The target is a C1 family peptidase from Burkholderiales.

Target sequence: MAFTASDLNRAVSGAGDMLSPEFLYSSAGTLTPGWTPGMGLYAWAAMDAIHAIGQPFEVDYPYKASDPATAATPTAPAGKPMFTSDLAGHSSSMQSIVDRLNDGHPVGLVIRVTDTLYTPVGGVVDASGGIVQGFYHAVLATGWGESKATGRHLRIRNSWGPMWGELGYAWLPEKFVDLHVLEAFGSK

Starting binder: SELEKMLKAMKDIVKELKEDVEKAKAEGKKSAKDAEEVLNEAKDNYSDAIDFYKAYKKSGSKDDYERVDLRYARVEIRKSRVKYLLQLD

The two are predicted to dock like this:
Amino acid sequence: MAFTASDLNRAVSGAGDMLSPEFLYSSAGTLTPGWTPGMGLYAWAAMDAIHAIGQPFEVDYPYKASDPATAATPTAPAGKPMFTSDLAGHSSSMQSIVDRLNDGHPVGLVIRVTDTLYTPVGGVVDASGGIVQGFYHAVLATGWGESKATGRHLRIRNSWGPMWGELGYAWLPEKFVDLHVLEAFGSK
Amino acid sequence: SELEKMLKAMKDIVKELKEDVEKAKAEGKKSAKDAEEVLNEAKDNYSDAIDFYKAYKKSGSKDDYERVDLRYARVEIRKSRVKYLLQLD
């Protein structure tokens, strides 16, 4: 969540460099009832933290700049710019996502993790994979395309490094979107 | 069955959130309107889950099972957000 929401805020706010996922993780975490460091984040908590608090550049708040995350809101780095954007949840239907992408808006996706997500084959995540229980993840949809064999696919950017998929990207088939996308979010 | 347990859990969540939102409105909380919108999303997901459960009973499809399970996860997210919004006042 923190990486995908930071990537989305950078695109929407027009920030010229990477935003701090560590700052967002801590600020959004404190908004969630019962949250403790080490837990995941809800998309709504990330969106509200971005709107209300914002994020500094990664260089202005790197991971090493703070002690292990706490239940307290992190302190914004003095004299450094903070970037906000107005994000909202949207319909997670394939057509709604495609419509937003056609308007030039990237779309954050909260997905259920499947065993096939770990190893895309030919750059494609097989939609028939089994759910890894209790595991959710966020990816950024940046485009879409159509294959004669399997229909429409979303182009997604993951946060698992350049060795995953095609330099950190893969294709999600429409059936995966239908079965495993919990939420879509992006610019208002 | 497992899906029937999910449907009952979703029904109980929607009932609990309805009570929470009604109380917030009676208390004049500023967040009550936003919480009601999130409650309505939970209701819509619960309604969809019922329809996919009926489809599953007819088809036995793994896909229809997964569609019910997905709606349960969406309802649980809405529960967390309603609880958060109603703490802001």

Every structure and binding effect here is predicted by a model, not measured.

## Candidate 1

E66D/R74K changes the binder's third helix. E66 forms a salt bridge with target R112 and rests against I131, while R74 hydrogen-bonds to target S92 and the backbone of V181 and L182. Predicted binding is essentially unchanged, so the starting design remains the parent. D66 loses the salt bridge, and K74 keeps S92 but loses the backbone bonds, suggesting that the lost interactions are dispensable.

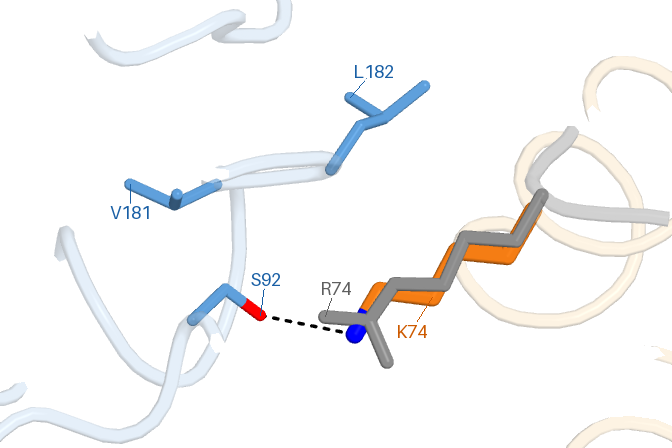
R74K beside target S92, V181 and L182, with the old side chain gray, the new one orange and target residues blue. Only one of the repeated predictions is pictured each time, with dashes for its possible hydrogen bonds; the text follows the consensus of the predictions, so the two can differ.

## Candidate 2

R67S/D69N replaces the salt-bridge partners of target D178 and R112, respectively; R67 also lies against target L179. The pair is computed to be unfavorable and is dropped. S67 only grazes L179, N69 hydrogen-bonds to R112, and binder L70 loses target V181. Weaker charge pairing is a plausible cause.

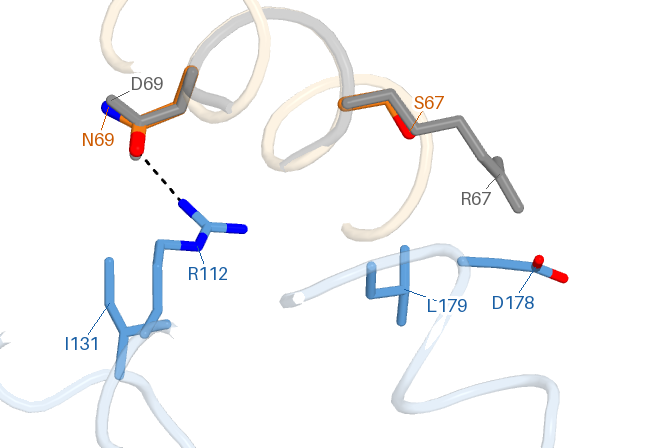
D69N and R67S with target R112, I131, D178 and L179.

## Candidate 3

In L70K/R74H/Y84H, the outgoing L70 nestles among target R112, H180, V181 and L182, R74 bonds to target S92 and nearby backbone, and Y84 lies against target L31 and W44. Predicted binding is greatly reduced, and the parent stays. No reliable pose emerges. Burying a charge at position 70 could be costly, though that replacement is not isolated.

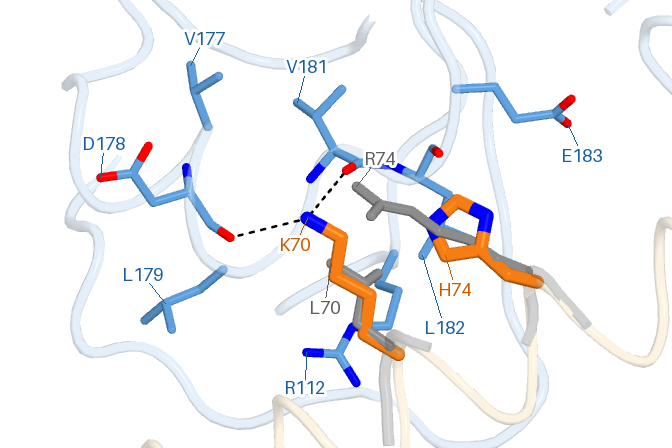
L70K and R74H with target R112, L179, V181 and L182.

## Candidate 4

D63N/R81H/Y84F alters both ends of the interface. D63 pairs with target K175, R81 pairs with target D48, and both R81 and Y84 touch target W44. The result is computed to be strongly unfavorable and is set aside. The model cannot place the binder with confidence; removing charged partners at both ends may be why.

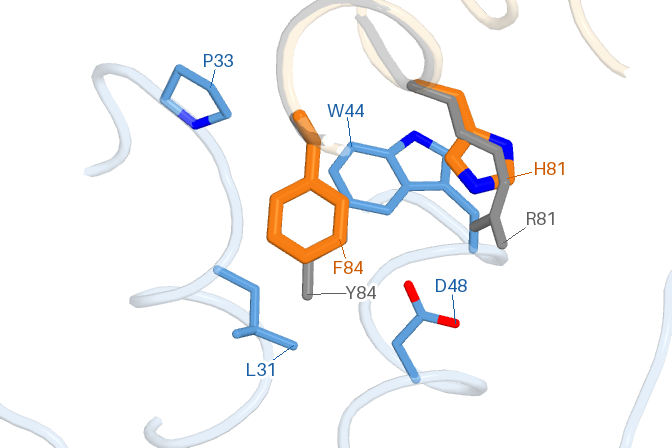
Y84F and R81H with target L31, P33, W44 and D48.

## Candidate 5

R74K/Y84H revisits the arginine bonded to the target's V181 and L182 backbone and the tyrosine on target L31 and W44. Predicted binding is reduced, so neither replacement is kept. K74 behaves as in candidate 1, H84 retains both neighbors, and binder E66 loses its salt bridge. Candidate 1 tolerates similar losses, so the contacts do not explain this decline.

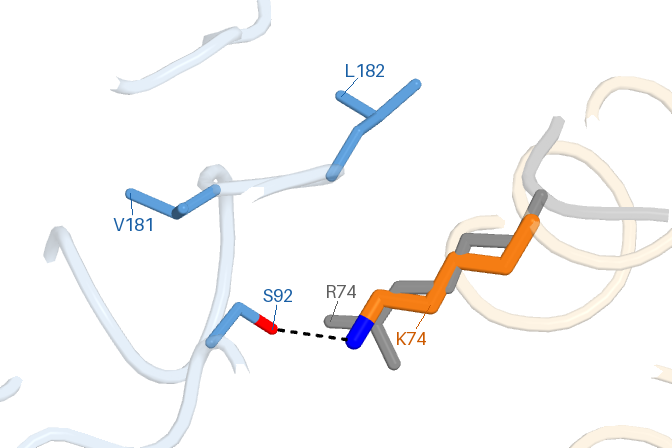
R74K with target S92, V181 and L182.

## Candidate 6

N45D/E66Y/D69E combines a second-helix position that has no persistent target contact with the two acids paired to target R112. Predicted binding is improved, and this becomes the parent. Y66 keeps its backbone bond to R112, hydrogen-bonds to the backbone of target I131, and lies against I131 and H180. E69 preserves the salt bridge, while D45 makes no lasting contact. The ring's broader packing may supply the gain, although the three changes are not separated.

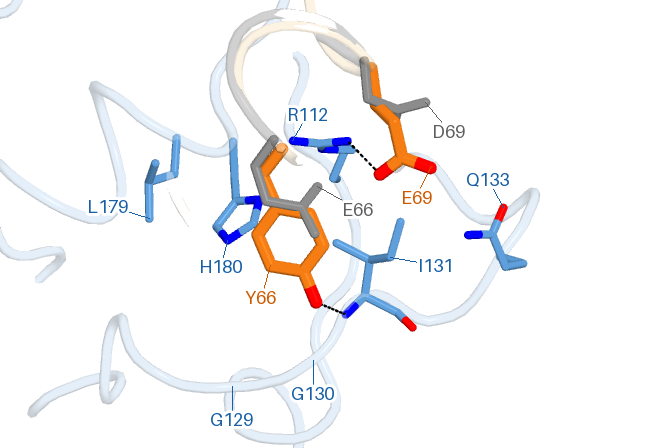
E66Y and D69E with target R112, I131, Q133 and H180.

## Candidate 7

Y66Q/S80W exchanges the ring on target I131 and H180 and the serine beside target Y42. It is computed to be unfavorable, leaving the parent in place. Q66 retains only the backbone bond to target R112, W80 finds no new partner, and binder I77 loses target E183. Lost aromatic packing probably contributes, and tryptophan's bulk may too.

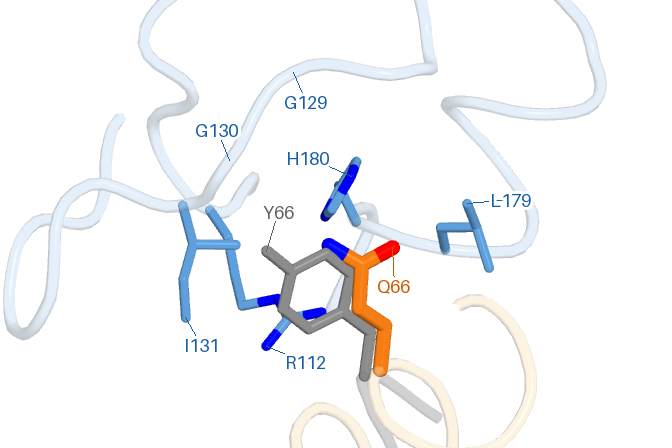
Y66Q with target R112, I131 and H180.

## Candidate 8

L70E/A73G/R74Y changes three residues that meet target L182; in this parent, A73 also touches target Y136. Predicted binding falls sharply, and the candidate is discarded. There is no trustworthy pose to inspect. Glutamate may suit leucine's snug site poorly, and glycine may weaken the helix.

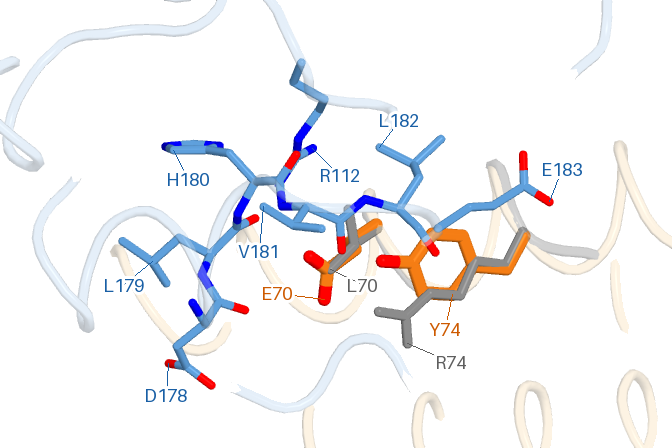
L70E and R74Y, laid onto the parent's pose, with target R112, H180, V181 and L182.

## Candidate 9

Before K62M/D63K/I77V, K62 bonds to the backbone of target S128, D63 pairs with target K175, and I77 touches target Y42 and E183. The combination is computed to be highly unfavorable and is not adopted. M62 disengages, K63 keeps only target L179, and V77 keeps only Y42. Binder R67 and A73 also lose packing. Repulsion between K63 and target K175 is a likely contributor.

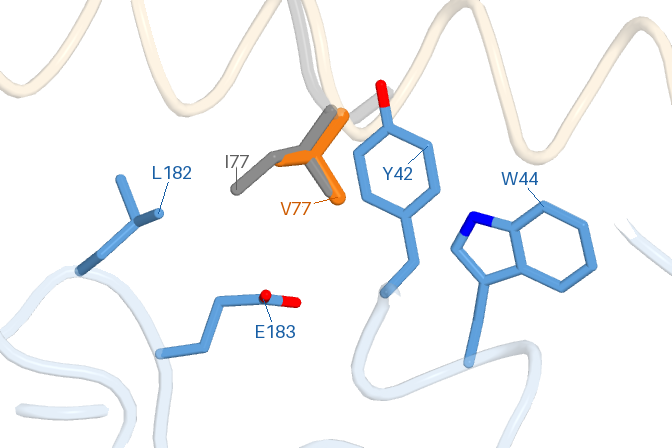
I77V with target Y42, W44, L182 and E183.

## Candidate 10

Y66F/R71Y replaces the tyrosine bonded to the target's I131 backbone and an arginine that merely brushes target D178. Predicted binding is reduced, and the parent stands. F66 preserves the ring packing without that bond, Y71 has no stable contact, and binder R74 loses its bond to target V181. The missing hydroxyl may matter, but R71Y could also be responsible.

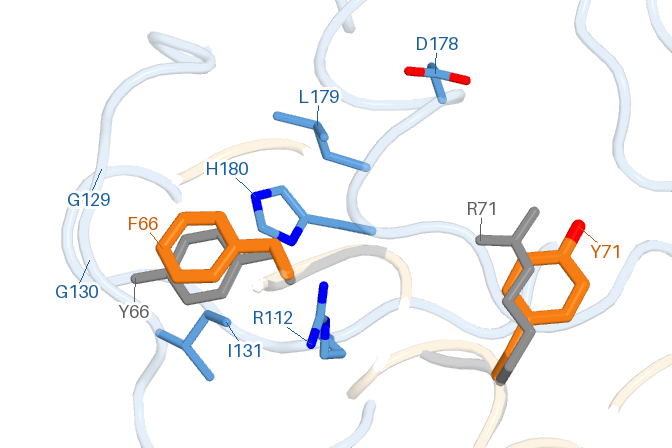
Y66F and R71Y with target R112, I131, D178 and H180.

## Candidate 11

V75I/I77V swaps two branched residues: V75 makes no sustained target contact, and I77 sits against target Y42 and E183. The swap is computed to be favorable and gives a new parent. I75 remains unengaged, V77 touches only Y42, and binder S80 gains a hydrogen bond to target W44, while binder A73 loosens from target Y136 and L182. The helix may settle differently. Since candidate 9 shares I77V, its decline more likely involves the other replacements.

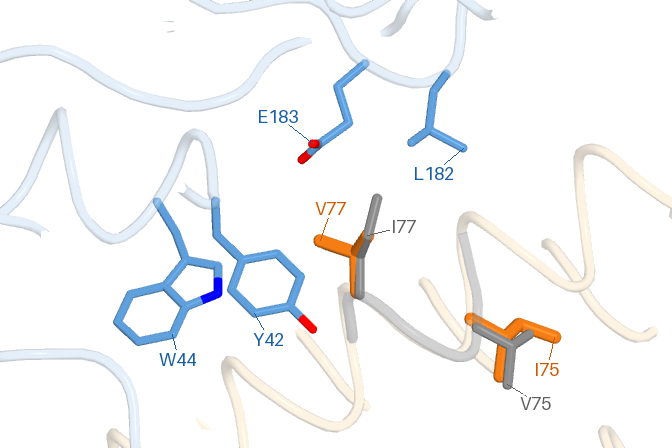
I77V and V75I with target Y42, W44, L182 and E183.

## Candidate 12

E69I/R71A/A73D replaces the acid paired with target R112, the arginine skimming target D178, and the alanine just within reach of target Y136 and L182. With predicted binding reduced, the parent is retained. I69 leans on target I131, A71 has no regular partner, and D73 hydrogen-bonds to Y136. The new contacts apparently cannot offset the lost salt bridge, consistent with candidate 2.

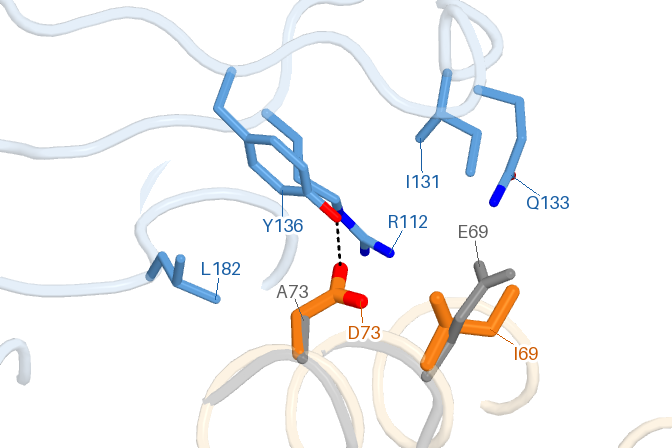
E69I and A73D with target R112, I131, Y136 and L182.

## Candidate 13

L70H/Y84D exchanges the leucine between target R112 and H180 to L182, along with the tyrosine on target L31 and W44. The model finds this strongly unfavorable, and it goes no further. The binder's placement is uncertain, but polar side chains may fit these packing sites badly.

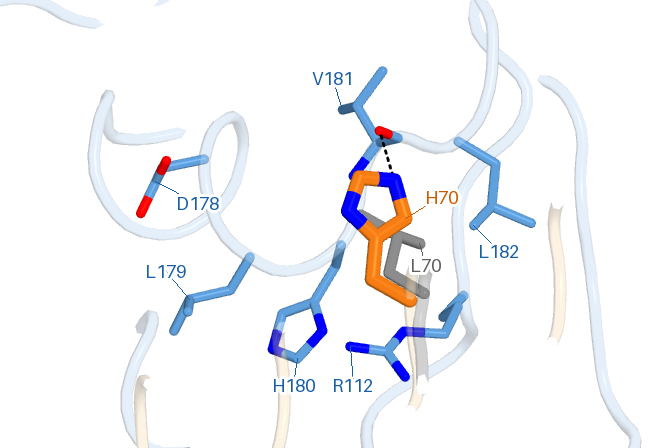
L70H with target R112, H180, V181 and L182.

## Candidate 14

R74M/Y84H replaces the arginine bonded to target S92, V181 and L182 and the tyrosine against target L31 and W44. Predicted binding is improved, and both replacements enter the parent. M74 rests on L182 without hydrogen bonds, and H84 keeps only W44. Binder A73 regains target Y136, and binder D89 reaches target P33. Because Y84H also appears in the unfavorable candidate 5, methionine is the likelier contributor, perhaps covering L182 without the cost of stripping water from a charge. The parents differ, however, so this remains an inference.

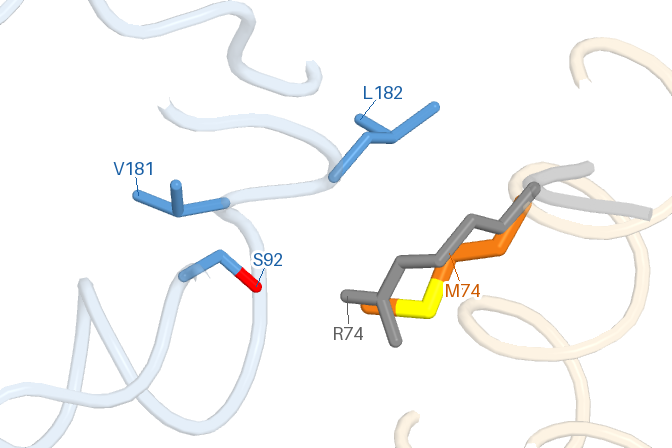
R74M with target S92, V181 and L182.

## Candidate 15

D63I/A73Y/R81Y changes the salt-bridge partners of target K175 and D48, plus the alanine against target Y136 and L182. Predicted binding is greatly reduced, and the parent is kept. No dependable pose results. Lost charge pairing would echo candidate 4, and tyrosine may crowd position 73.

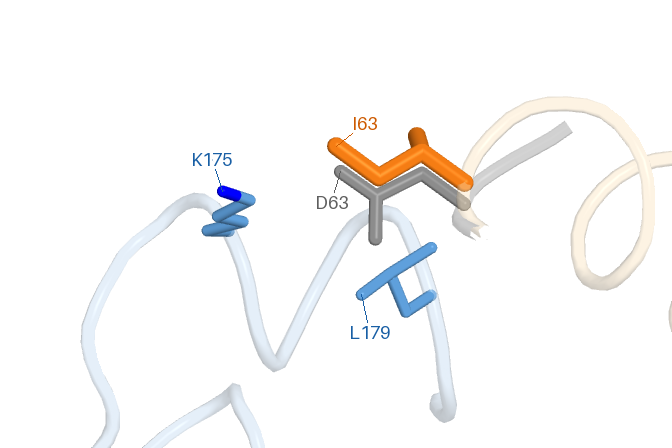
D63I with target K175 and L179.

## What the predictions favor

Candidate 14 is the best design, with predicted binding far better than at the start. It carries N45D/E66Y/D69E/R74M/V75I/I77V/Y84H.

Final binder: SELEKMLKAMKDIVKELKEDVEKAKAEGKKSAKDAEEVLNEAKDDYSDAIDFYKAYKKSGSKDDYYRVELRYAMIEVRKSRVKHLLQLD

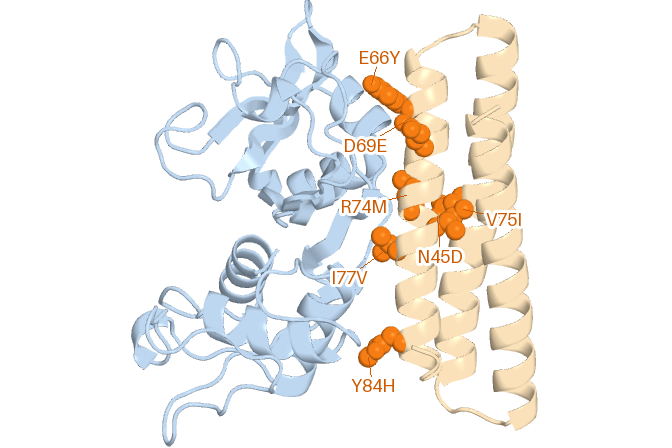
The final complex, with the target pale blue, the binder pale orange and side chains that differ from the start as orange spheres.

The predictions favor a helix with a nonpolar center and matched charges around it. Binder L70 sits among target R112 and L179 to L182, supported by a small A73 and a flexible, nonpolar M74. Acids at binder positions 63 and 69 meet target K175 and R112, while arginines at 67 and 81 meet target D178 and D48.

Tyrosine is preferred at binder position 66, covering target I131 and H180, although its hydrogen bond to I131 is absent from the final model. In that model, binder V77 touches target E183 rather than Y42, and binder S80 lies against Y42 and bonds to target W44. A ring at binder position 84, either tyrosine or histidine, also rests on W44.

The predictions disfavor polar or charged residues at binder position 70, loss or reversal of the paired charges, and glycine, aspartate or tyrosine at 73. Every candidate combines replacements, so these preferences are inferred from patterns rather than isolated effects.